# Substitutions in a nanobody directed at HPr

The target is an HPr family phosphocarrier protein from Eubacteriales. Its site consists of a helix face, the neighboring strand and the C-terminal tail.

Target sequence: MKQLEFTIVDPLGIHARPAGQLCKAVGTMGSAVKLAAGEKEVDARRIMSVMGLGIKGGATVRFTLEGESEEADAEKLAATLQEIGLV

Starting nanobody sequence: QLQLVESGGGLVQAGGSLRLSCTASGRPFAMGWFRQGPGKEREFVANIWFQVGVTYYADSVKGRFTISRDNAKNTLYLQMNSLKSEDTAVYYCAASTKRNSGSPIPFDSWGKGTRVTVSS

Here is the predicted structure of the unmutated complex.
């Protein structure tokens, strides 16, 4: 299991465009991927669930990855988050 | 380009530990450690996706070295345990300022290095 915690720097947070890009990237991964903000945790493959978290700019979020490919998937997730501007 | 200042190098007996630090002058997207031993080419040690905290290690140091960072201080660390004579090298801090990072990470900033000597 891999856990990653960091701050969202996009001033609009995880809005529709980056949410879609994130969910698409997560959909290619073998790991189970969860995204949490505060007490809420959702499946990061599901765009409506991710958007339902209401993550704003400056928020601290946590990803949890679990699976045989979790190390490679964590690297791919980090690269995705940088490319789409969430960090 | 970021300015990178390493510290923490020194002389240590085999089996011992050292902790290296590297402070960056600004916000990096990735940082890493490289080393160059006597008569050898510079080799990769470990890197971290600095904002997210994802780490990756060379096989020769897995389980013995731990890369970490303090995001607020733009500071990179390398905890080196169970040191061997083969770990003797100048250790260089590296950083990337590129948001679009591929494989390999496009390290564009380098420190001057800190010397680590492991004696028996």
């Amino acid at each position: 299991m891999k856990q990653l915690e960091f701050t969202i720097v996009d001033p609009l947070g995880i809005h529709a465009r980056p949410a879609g890009q994130l969910c698409k990237a997560v959909g290619t991964m073998g790991s189970a991927v969860k995204l949490a903000a505060g007490e809420k945790e959702v499946d990061a493959r599901r765009i409506m669930s991710v958007m339902g978290l209401g993550i704003k700019g400056g928020a601290t979020v946590r990803f949890t990855l679990e699976g045989e490919s979790e190390e490679a998937d964590a690297e791919k997730l980090a690269a995705t988050l940088q490319e789409i501007g969430l960090v | 380009q970021l300015q990178l200042v390493e510290s923490g190098g020194g002389l240590v007996q085999a089996g011992g530990s050292l902790r290296l630090s590297c402070t960056a002058s600004g916000r990096p997207f990735a940082m890493g450690w490289f080393r160059q031993g006597p008569g050898k080419e510079r080799e990769f040690v470990a890197n971290i996706w600095f904002q997210v905290g994802v780490t990756y290690y060379a096989d020769s140091v897995k389980g013995r070295f731990t890369i970490s960072r303090d995001n607020a201080k733009n500071t990179l660390y390398l905890q080196m345990n169970s040191l061997k004579s083969e770990d003797t090298a100048v250790y260089y801090c590296a950083a990337s300022t590129k948001r679009n990072s591929g494989s390999p990470i496009p390290f564009d900033s380098w420190g001057k290095g800190t010397r680590v000597t492991v004696s028996s």

All structures and outcomes here are computed predictions, with no binding measurements behind them. Numbering is sequential along each chain and follows no antibody scheme.

At the start, the binder's Val52 and Val54 lie between strand and helix, around target Leu4 and Ala78. Binder Trp49 and Tyr56 rest on the helix, while Phe29, Arg99 and Ser101 gather around target Gln82. Each design modifies the current lead and is compared with it.

## Design 1: glutamine 51 to serine

Per the model, glutamine 51 to serine probably lowers affinity greatly. Gln51 rests against target Val87, and with serine the binder cannot be placed reliably. The shorter side chain may remove support that this arrangement needs. The starting sequence remains the lead.

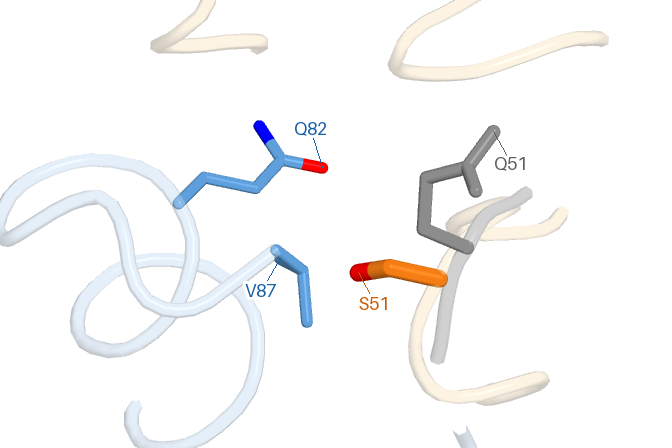
Glutamine 51 (gray) to serine (orange), overlaid on the earlier pose, with target Gln82 and Val87 (blue). Each close-up shows one of several predicted models, with close polar atoms joined by dashes; the text goes by what most predictions agree on, which may be fewer bonds.

## Design 2: phenylalanine 29 to tyrosine, valine 54 to leucine

Together, these substitutions boost predicted affinity. The binder shifts, and Tyr29 leaves target Gln82. Leu54 keeps target Leu4, Ala74 and Glu75, trading Ala78 for Lys2. Although some packing is lost elsewhere, new hydrogen bonds link binder Val52 and Arg69 to the backbone of target Glu5, and binder Thr55 to target Lys2. Closer engagement of the strand may explain the gain. Both substitutions are kept.

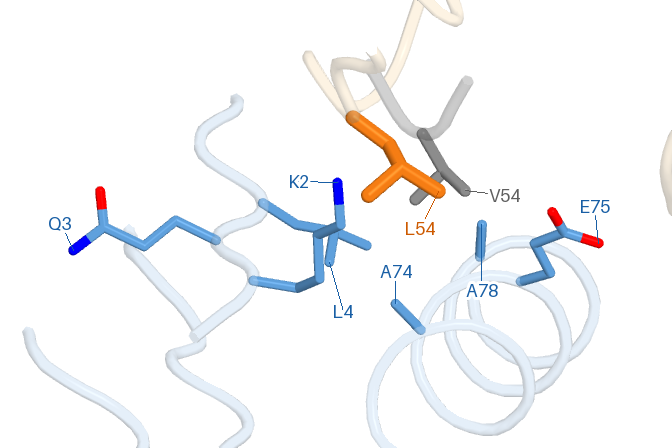
Valine 54 to leucine, with target Lys2, Leu4, Ala74, Glu75 and Ala78.

## Design 3: glycine 53 to histidine, serine 103 to asparagine

With this pair, the complex is expected to form much less readily. In the lead, Gly53 grazes target Gln3 and Glu5, and Ser103 hydrogen-bonds to target Glu75. The variant has no dependable placement. Histidine may crowd the strand, or asparagine may disturb the bond. Neither is kept.

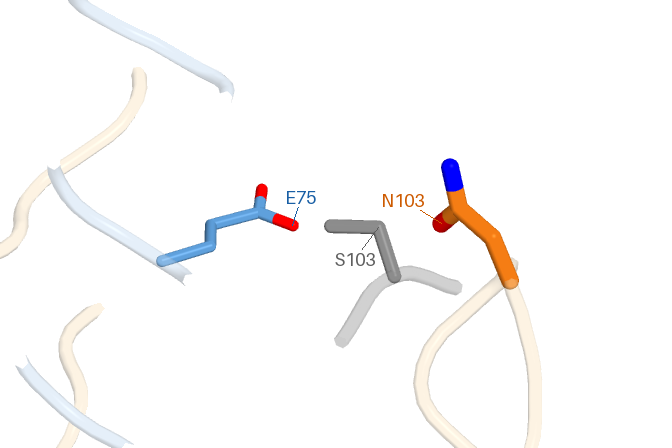
Serine 103 to asparagine, overlaid on the earlier pose, with target Glu75.

## Design 4: tyrosine 29 to phenylalanine, glutamine 51 to serine

These substitutions leave the modelled hold tighter, and both enter the lead. The contacts do not explain why: position 29 stays disengaged, position 51 only brushes the target, and binder Ser103 loses its hydrogen bond.

This sequence differs from design 1 only in having Leu54, yet fares far better. With Ser51 present, leucine is therefore favored over valine, perhaps because it better spans the gap between strand and helix.

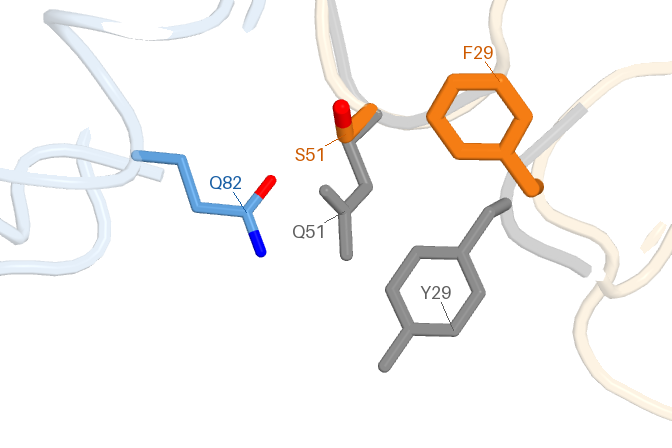
Glutamine 51 to serine and tyrosine 29 to phenylalanine, with target Gln82.

## Design 5: serine 51 to isoleucine, tyrosine 56 to tryptophan

In the prediction, this variant looks like a step backward. Ile51 reaches target Val87. Trp56 hydrogen-bonds to target Glu71 and lies against Glu75, but gives up tyrosine's bond to Glu75 and its contact with target Lys2. Those losses may outweigh the added packing, though either substitution could be responsible. The lead stands.

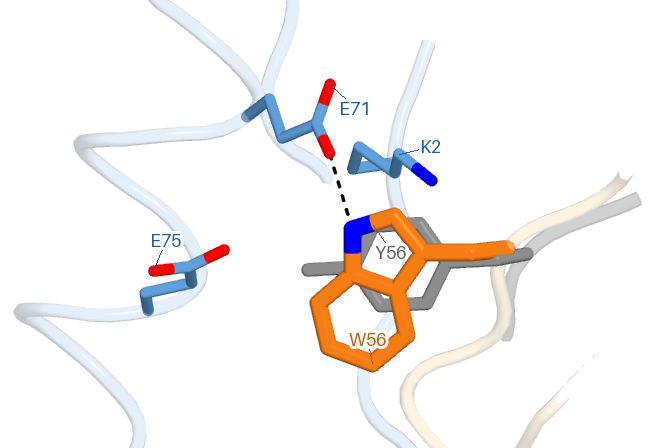
Tyrosine 56 to tryptophan, with target Lys2, Glu71 and Glu75.

## Design 6: arginine 99 to threonine

The computed verdict on arginine 99 to threonine is a large loss. Arg99 hydrogen-bonds to target Gln82, which the short, branched threonine probably cannot reach. No convincing complex emerges, and arginine stays.

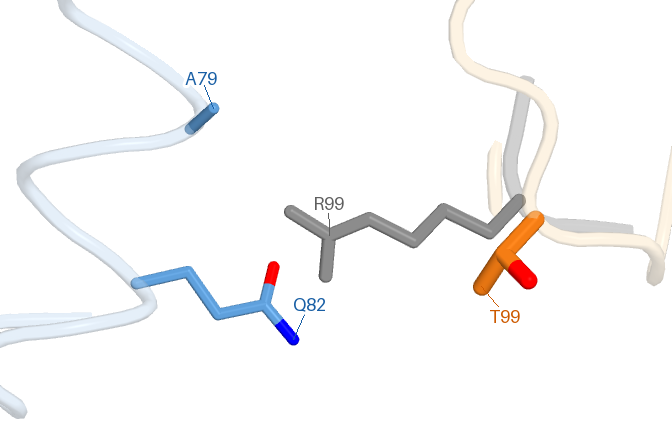
Arginine 99 to threonine, overlaid on the earlier pose, with target Ala79 and Gln82.

## Design 7: valine 52 to isoleucine, leucine 54 to valine

According to the model, this pair probably lowers affinity sharply. The lead's Val52 nestles among target Leu4, Phe6, Ala78 and Val87, with Leu54 alongside, whereas the variant's placement is uncertain. Isoleucine might overfill that patch, but Val54 with Ser51 already fares badly in design 1, so Ile52 need not be at fault. Both are discarded.

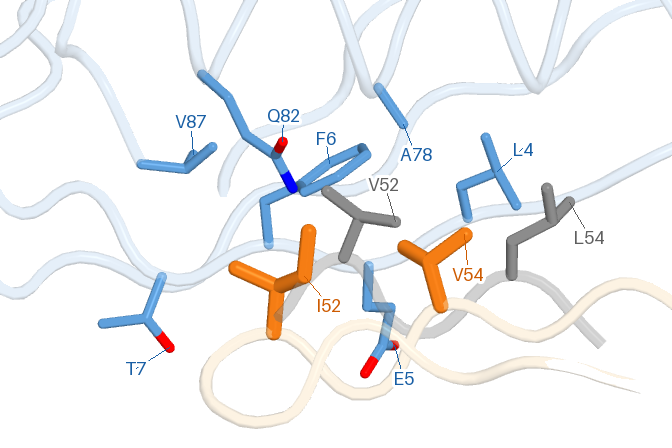
Valine 52 to isoleucine and leucine 54 to valine, with target Leu4, Phe6, Ala78 and Val87.

## Design 8: serine 51 to asparagine, phenylalanine 107 to tyrosine

These substitutions severely compromise predicted affinity and leave the complex poorly defined. In the lead, Ser51 only skims target Phe6 and Phe107 makes no lasting contact, so the contacts offer little explanation. Neither is retained.

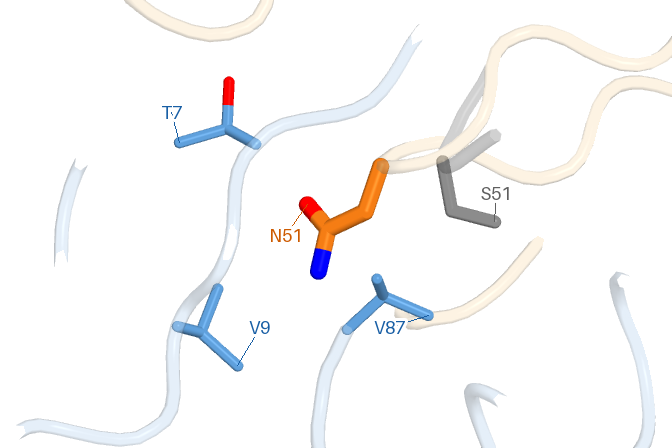
Serine 51 to asparagine, with target Thr7, Val9 and Val87.

## Design 9: glycine 53 to alanine, arginine 99 to alanine

With both alanines, the complex is predicted to form far less readily. Ala53 grazes the strand as glycine does, but Ala99 loses the bond to target Gln82. Binder Ser51 gains target Val87, while Val52 loses target Ala78 and Arg69 releases target Glu5. Design 6 suggests that losing arginine could suffice, although Ala53 may contribute. The lead is unchanged.

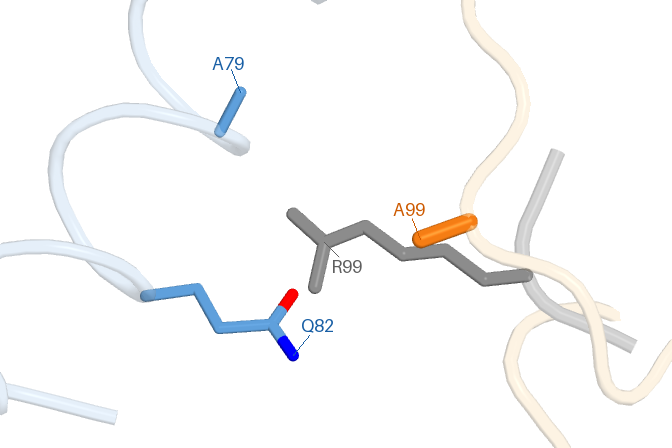
Arginine 99 to alanine, with target Ala79 and Gln82.

## Design 10: serine 103 to isoleucine

Serine 103 to isoleucine tightens the predicted hold. Where serine has no stable contact, isoleucine lies against target Glu75, Lys76 and Ala79. Even charged residues offer hydrocarbon stems, which plausibly suit this nonpolar side chain.

The binder shifts: Trp49 gains a hydrogen bond to target Glu75 and contact with Ala79, and Phe29 meets target Gln82. Binder Val52 and Thr55 lose their bonds to the strand, so better helix coverage appears to repay that cost. Ile103 is carried forward.

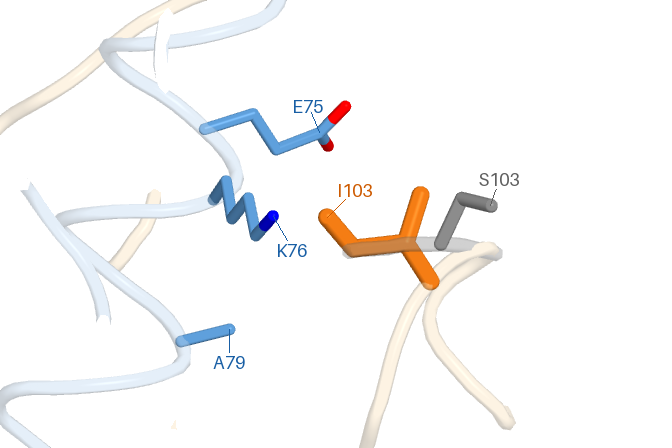
Serine 103 to isoleucine, the old binder overlaid on the new pose, with target Glu75, Lys76 and Ala79.

## Design 11: phenylalanine 29 to tyrosine, asparagine 47 to tyrosine

As modelled, this variant looks about equal to the current lead. Tyr29 still touches target Gln82, and Tyr47 turns a glancing contact with target Glu75 into packing and a hydrogen bond. Binder Asn100 gains target Glu83, but Arg99 and Ser101 lose bonds to target Val87 and Gln82, respectively. Gains and losses may cancel, and the lead stands.

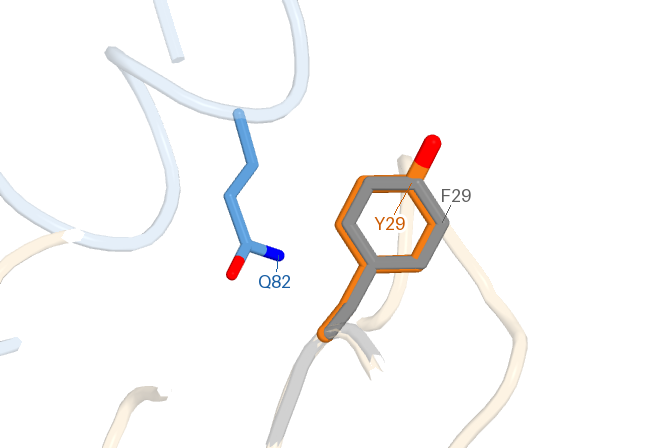
Phenylalanine 29 to tyrosine, with target Gln82.

## Design 12: phenylalanine 29 to leucine, serine 101 to glutamine

The predicted result for this pair is a heavy loss. In the lead, both positions engage target Gln82, Phe29 by packing and Ser101 by a hydrogen bond. The variant finds no settled orientation, perhaps because removing the ring or lengthening the polar side chain spoils that fit. Neither is kept.

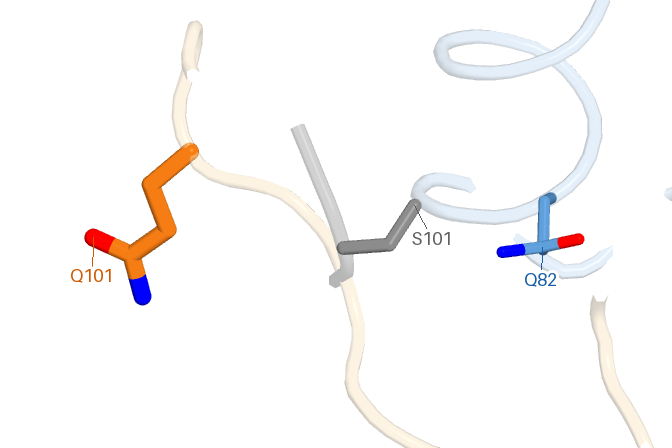
Serine 101 to glutamine, overlaid on the earlier pose, with target Gln82.

## Design 13: serine 51 to glutamine, leucine 54 to asparagine

The model indicates that these substitutions probably reduce affinity greatly. The binder sits differently, with position 51 losing target Val87 and position 54 leaving target Leu4, Ala74 and Glu75 to brush Gln82. Asparagine resembles leucine in shape, but its amide is costly to bury, a plausible though unisolated cause. Both are rejected.

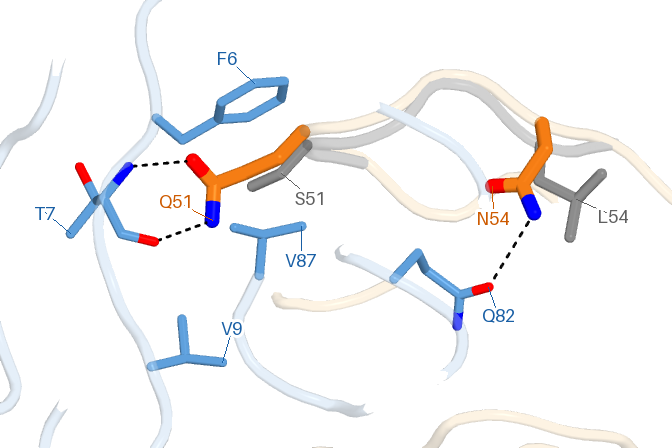
Leucine 54 to asparagine and serine 51 to glutamine, the old binder overlaid on the new pose, with target Phe6, Gln82 and Val87.

## Design 14: phenylalanine 50 to tryptophan

Phenylalanine 50 to tryptophan raises predicted affinity. Neither ring touches the target consistently, so the contacts do not explain the gain. The larger ring might steady the loop bearing binder Trp49 and Val52. Trp50 joins the lead.

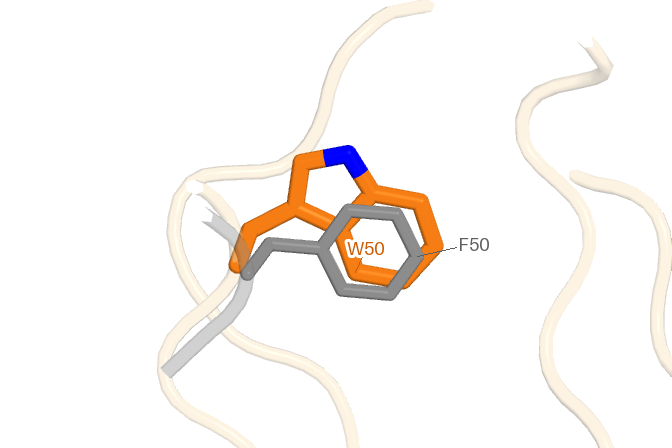
Phenylalanine 50 to tryptophan, with no target residue near enough to draw.

## Design 15: tryptophan 49 to valine, arginine 99 to glutamine

After these substitutions, the complex is expected to form much less readily. Trp49 spans target Glu75, Ala78, Ala79 and Gln82, while Arg99 hydrogen-bonds to the backbone of target Gln82 and Val87. With both shortened, no credible arrangement appears, and either loss could be responsible. The lead stands.

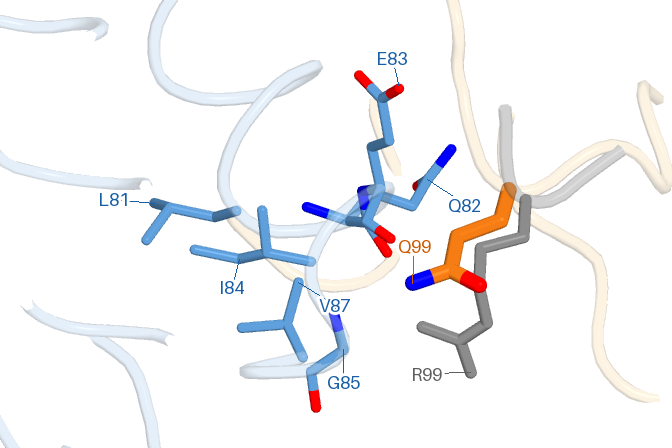
Arginine 99 to glutamine, overlaid on the earlier pose, with target Gln82, Glu83, Gly85 and Val87.

## Design 16: tryptophan 49 to serine

Tryptophan 49 to serine leaves the computed hold far looser and the binder's position unresolved. Tryptophan covers the helix over two small alanines and hydrogen-bonds to target Glu75. Serine presumably lacks both the surface and the reach for this role. Trp49 stays.

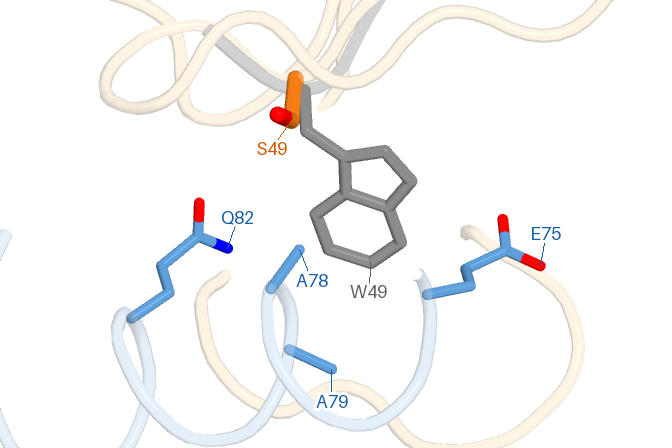
Tryptophan 49 to serine, overlaid on the earlier pose, with target Glu75, Ala78, Ala79 and Gln82.

## Design 17: arginine 99 to lysine

In the model, arginine 99 to lysine looks like a large step backward. Lysine lies against target Gln82 and Glu83 but makes none of arginine's hydrogen bonds. Positive charge alone thus seems insufficient, and arginine's forked guanidinium group probably suits the backbone oxygens at the helix end. Arg99 stays.

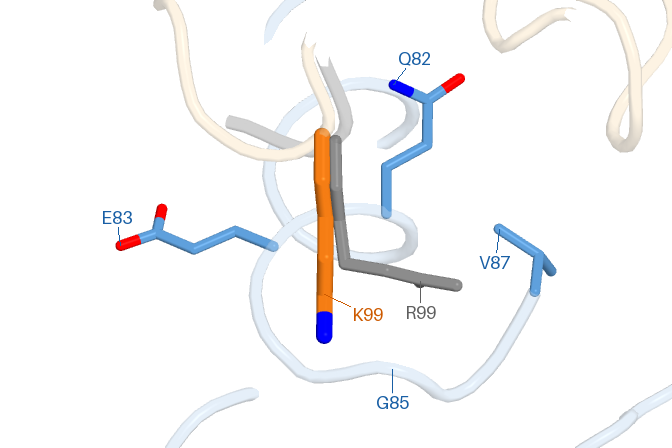
Arginine 99 to lysine, with target Gln82, Glu83, Gly85 and Val87.

## Design 18: tyrosine 56 to asparagine

The computed verdict on tyrosine 56 to asparagine is roughly neutral. Tyrosine rests on target Glu75 and bonds to the backbone of Glu71 and Glu75. Asparagine offers a hydrogen bond to Glu75, which may suffice even though binder Val52 loses target Leu4 and Ile103 loses target Lys76. The lead keeps Tyr56.

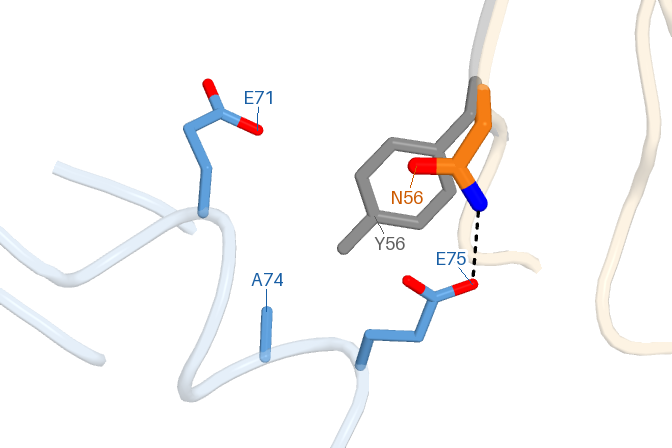
Tyrosine 56 to asparagine, with target Glu71, Ala74 and Glu75.

## Design 19: serine 101 to valine

Per the model, serine 101 to valine probably lowers affinity. Serine hydrogen-bonds to target Gln82, whereas valine has no hydroxyl and merely grazes target Glu83. The missing bond is the likely cost, and Ser101 stays.

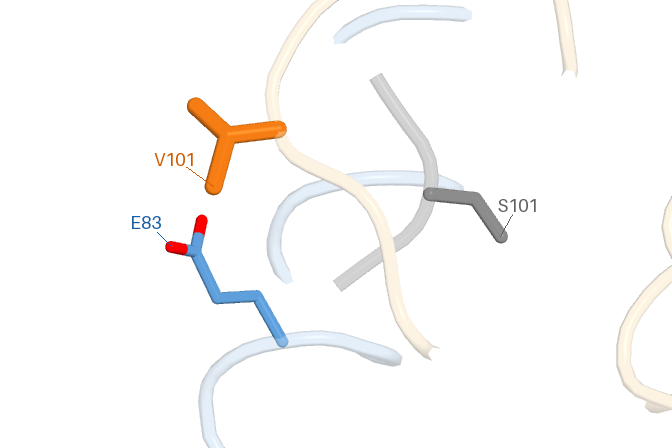
Serine 101 to valine, the old binder overlaid on the new pose, with target Glu83.

## What this target wants from a binder

Design 14 is the best overall and is predicted to bind far better than the start. It carries Trp50, Ser51, Leu54 and Ile103.

Final sequence: QLQLVESGGGLVQAGGSLRLSCTASGRPFAMGWFRQGPGKEREFVANIWWSVGLTYYADSVKGRFTISRDNAKNTLYLQMNSLKSEDTAVYYCAASTKRNSGIPIPFDSWGKGTRVTVSS

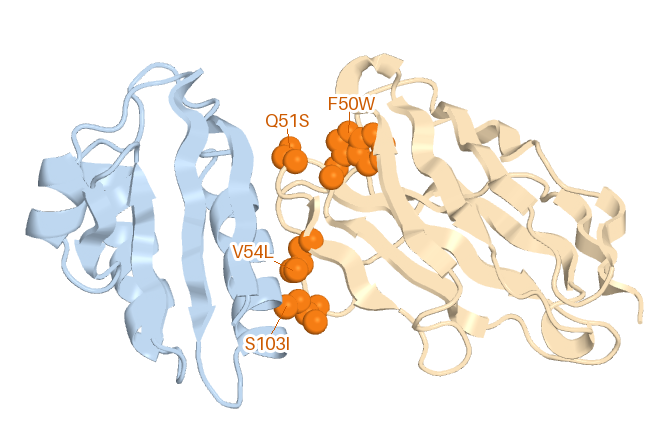
The final complex, with the target pale blue, the binder pale orange and side chains that differ from the start as orange spheres.

The predictions favor nonpolar coverage of the helix and adjoining strand: a broad tryptophan at binder position 49, valine at 52, leucine at 54 and isoleucine at 103. They also favor hydrogen bonds around target Gln82, from arginine at 99 and serine at 101, with an aromatic ring nearby at 29. Trp50 appears to help indirectly, Ser51 is acceptable alongside Leu54, and position 56 accommodates tyrosine or asparagine.

They argue against shrinking Trp49, replacing Arg99 even with lysine, making position 101 nonpolar, or pairing Ser51 with Val54. Enlarging Gly53 and placing a polar residue at 54 also look unfavorable, although that evidence comes only from combined substitutions.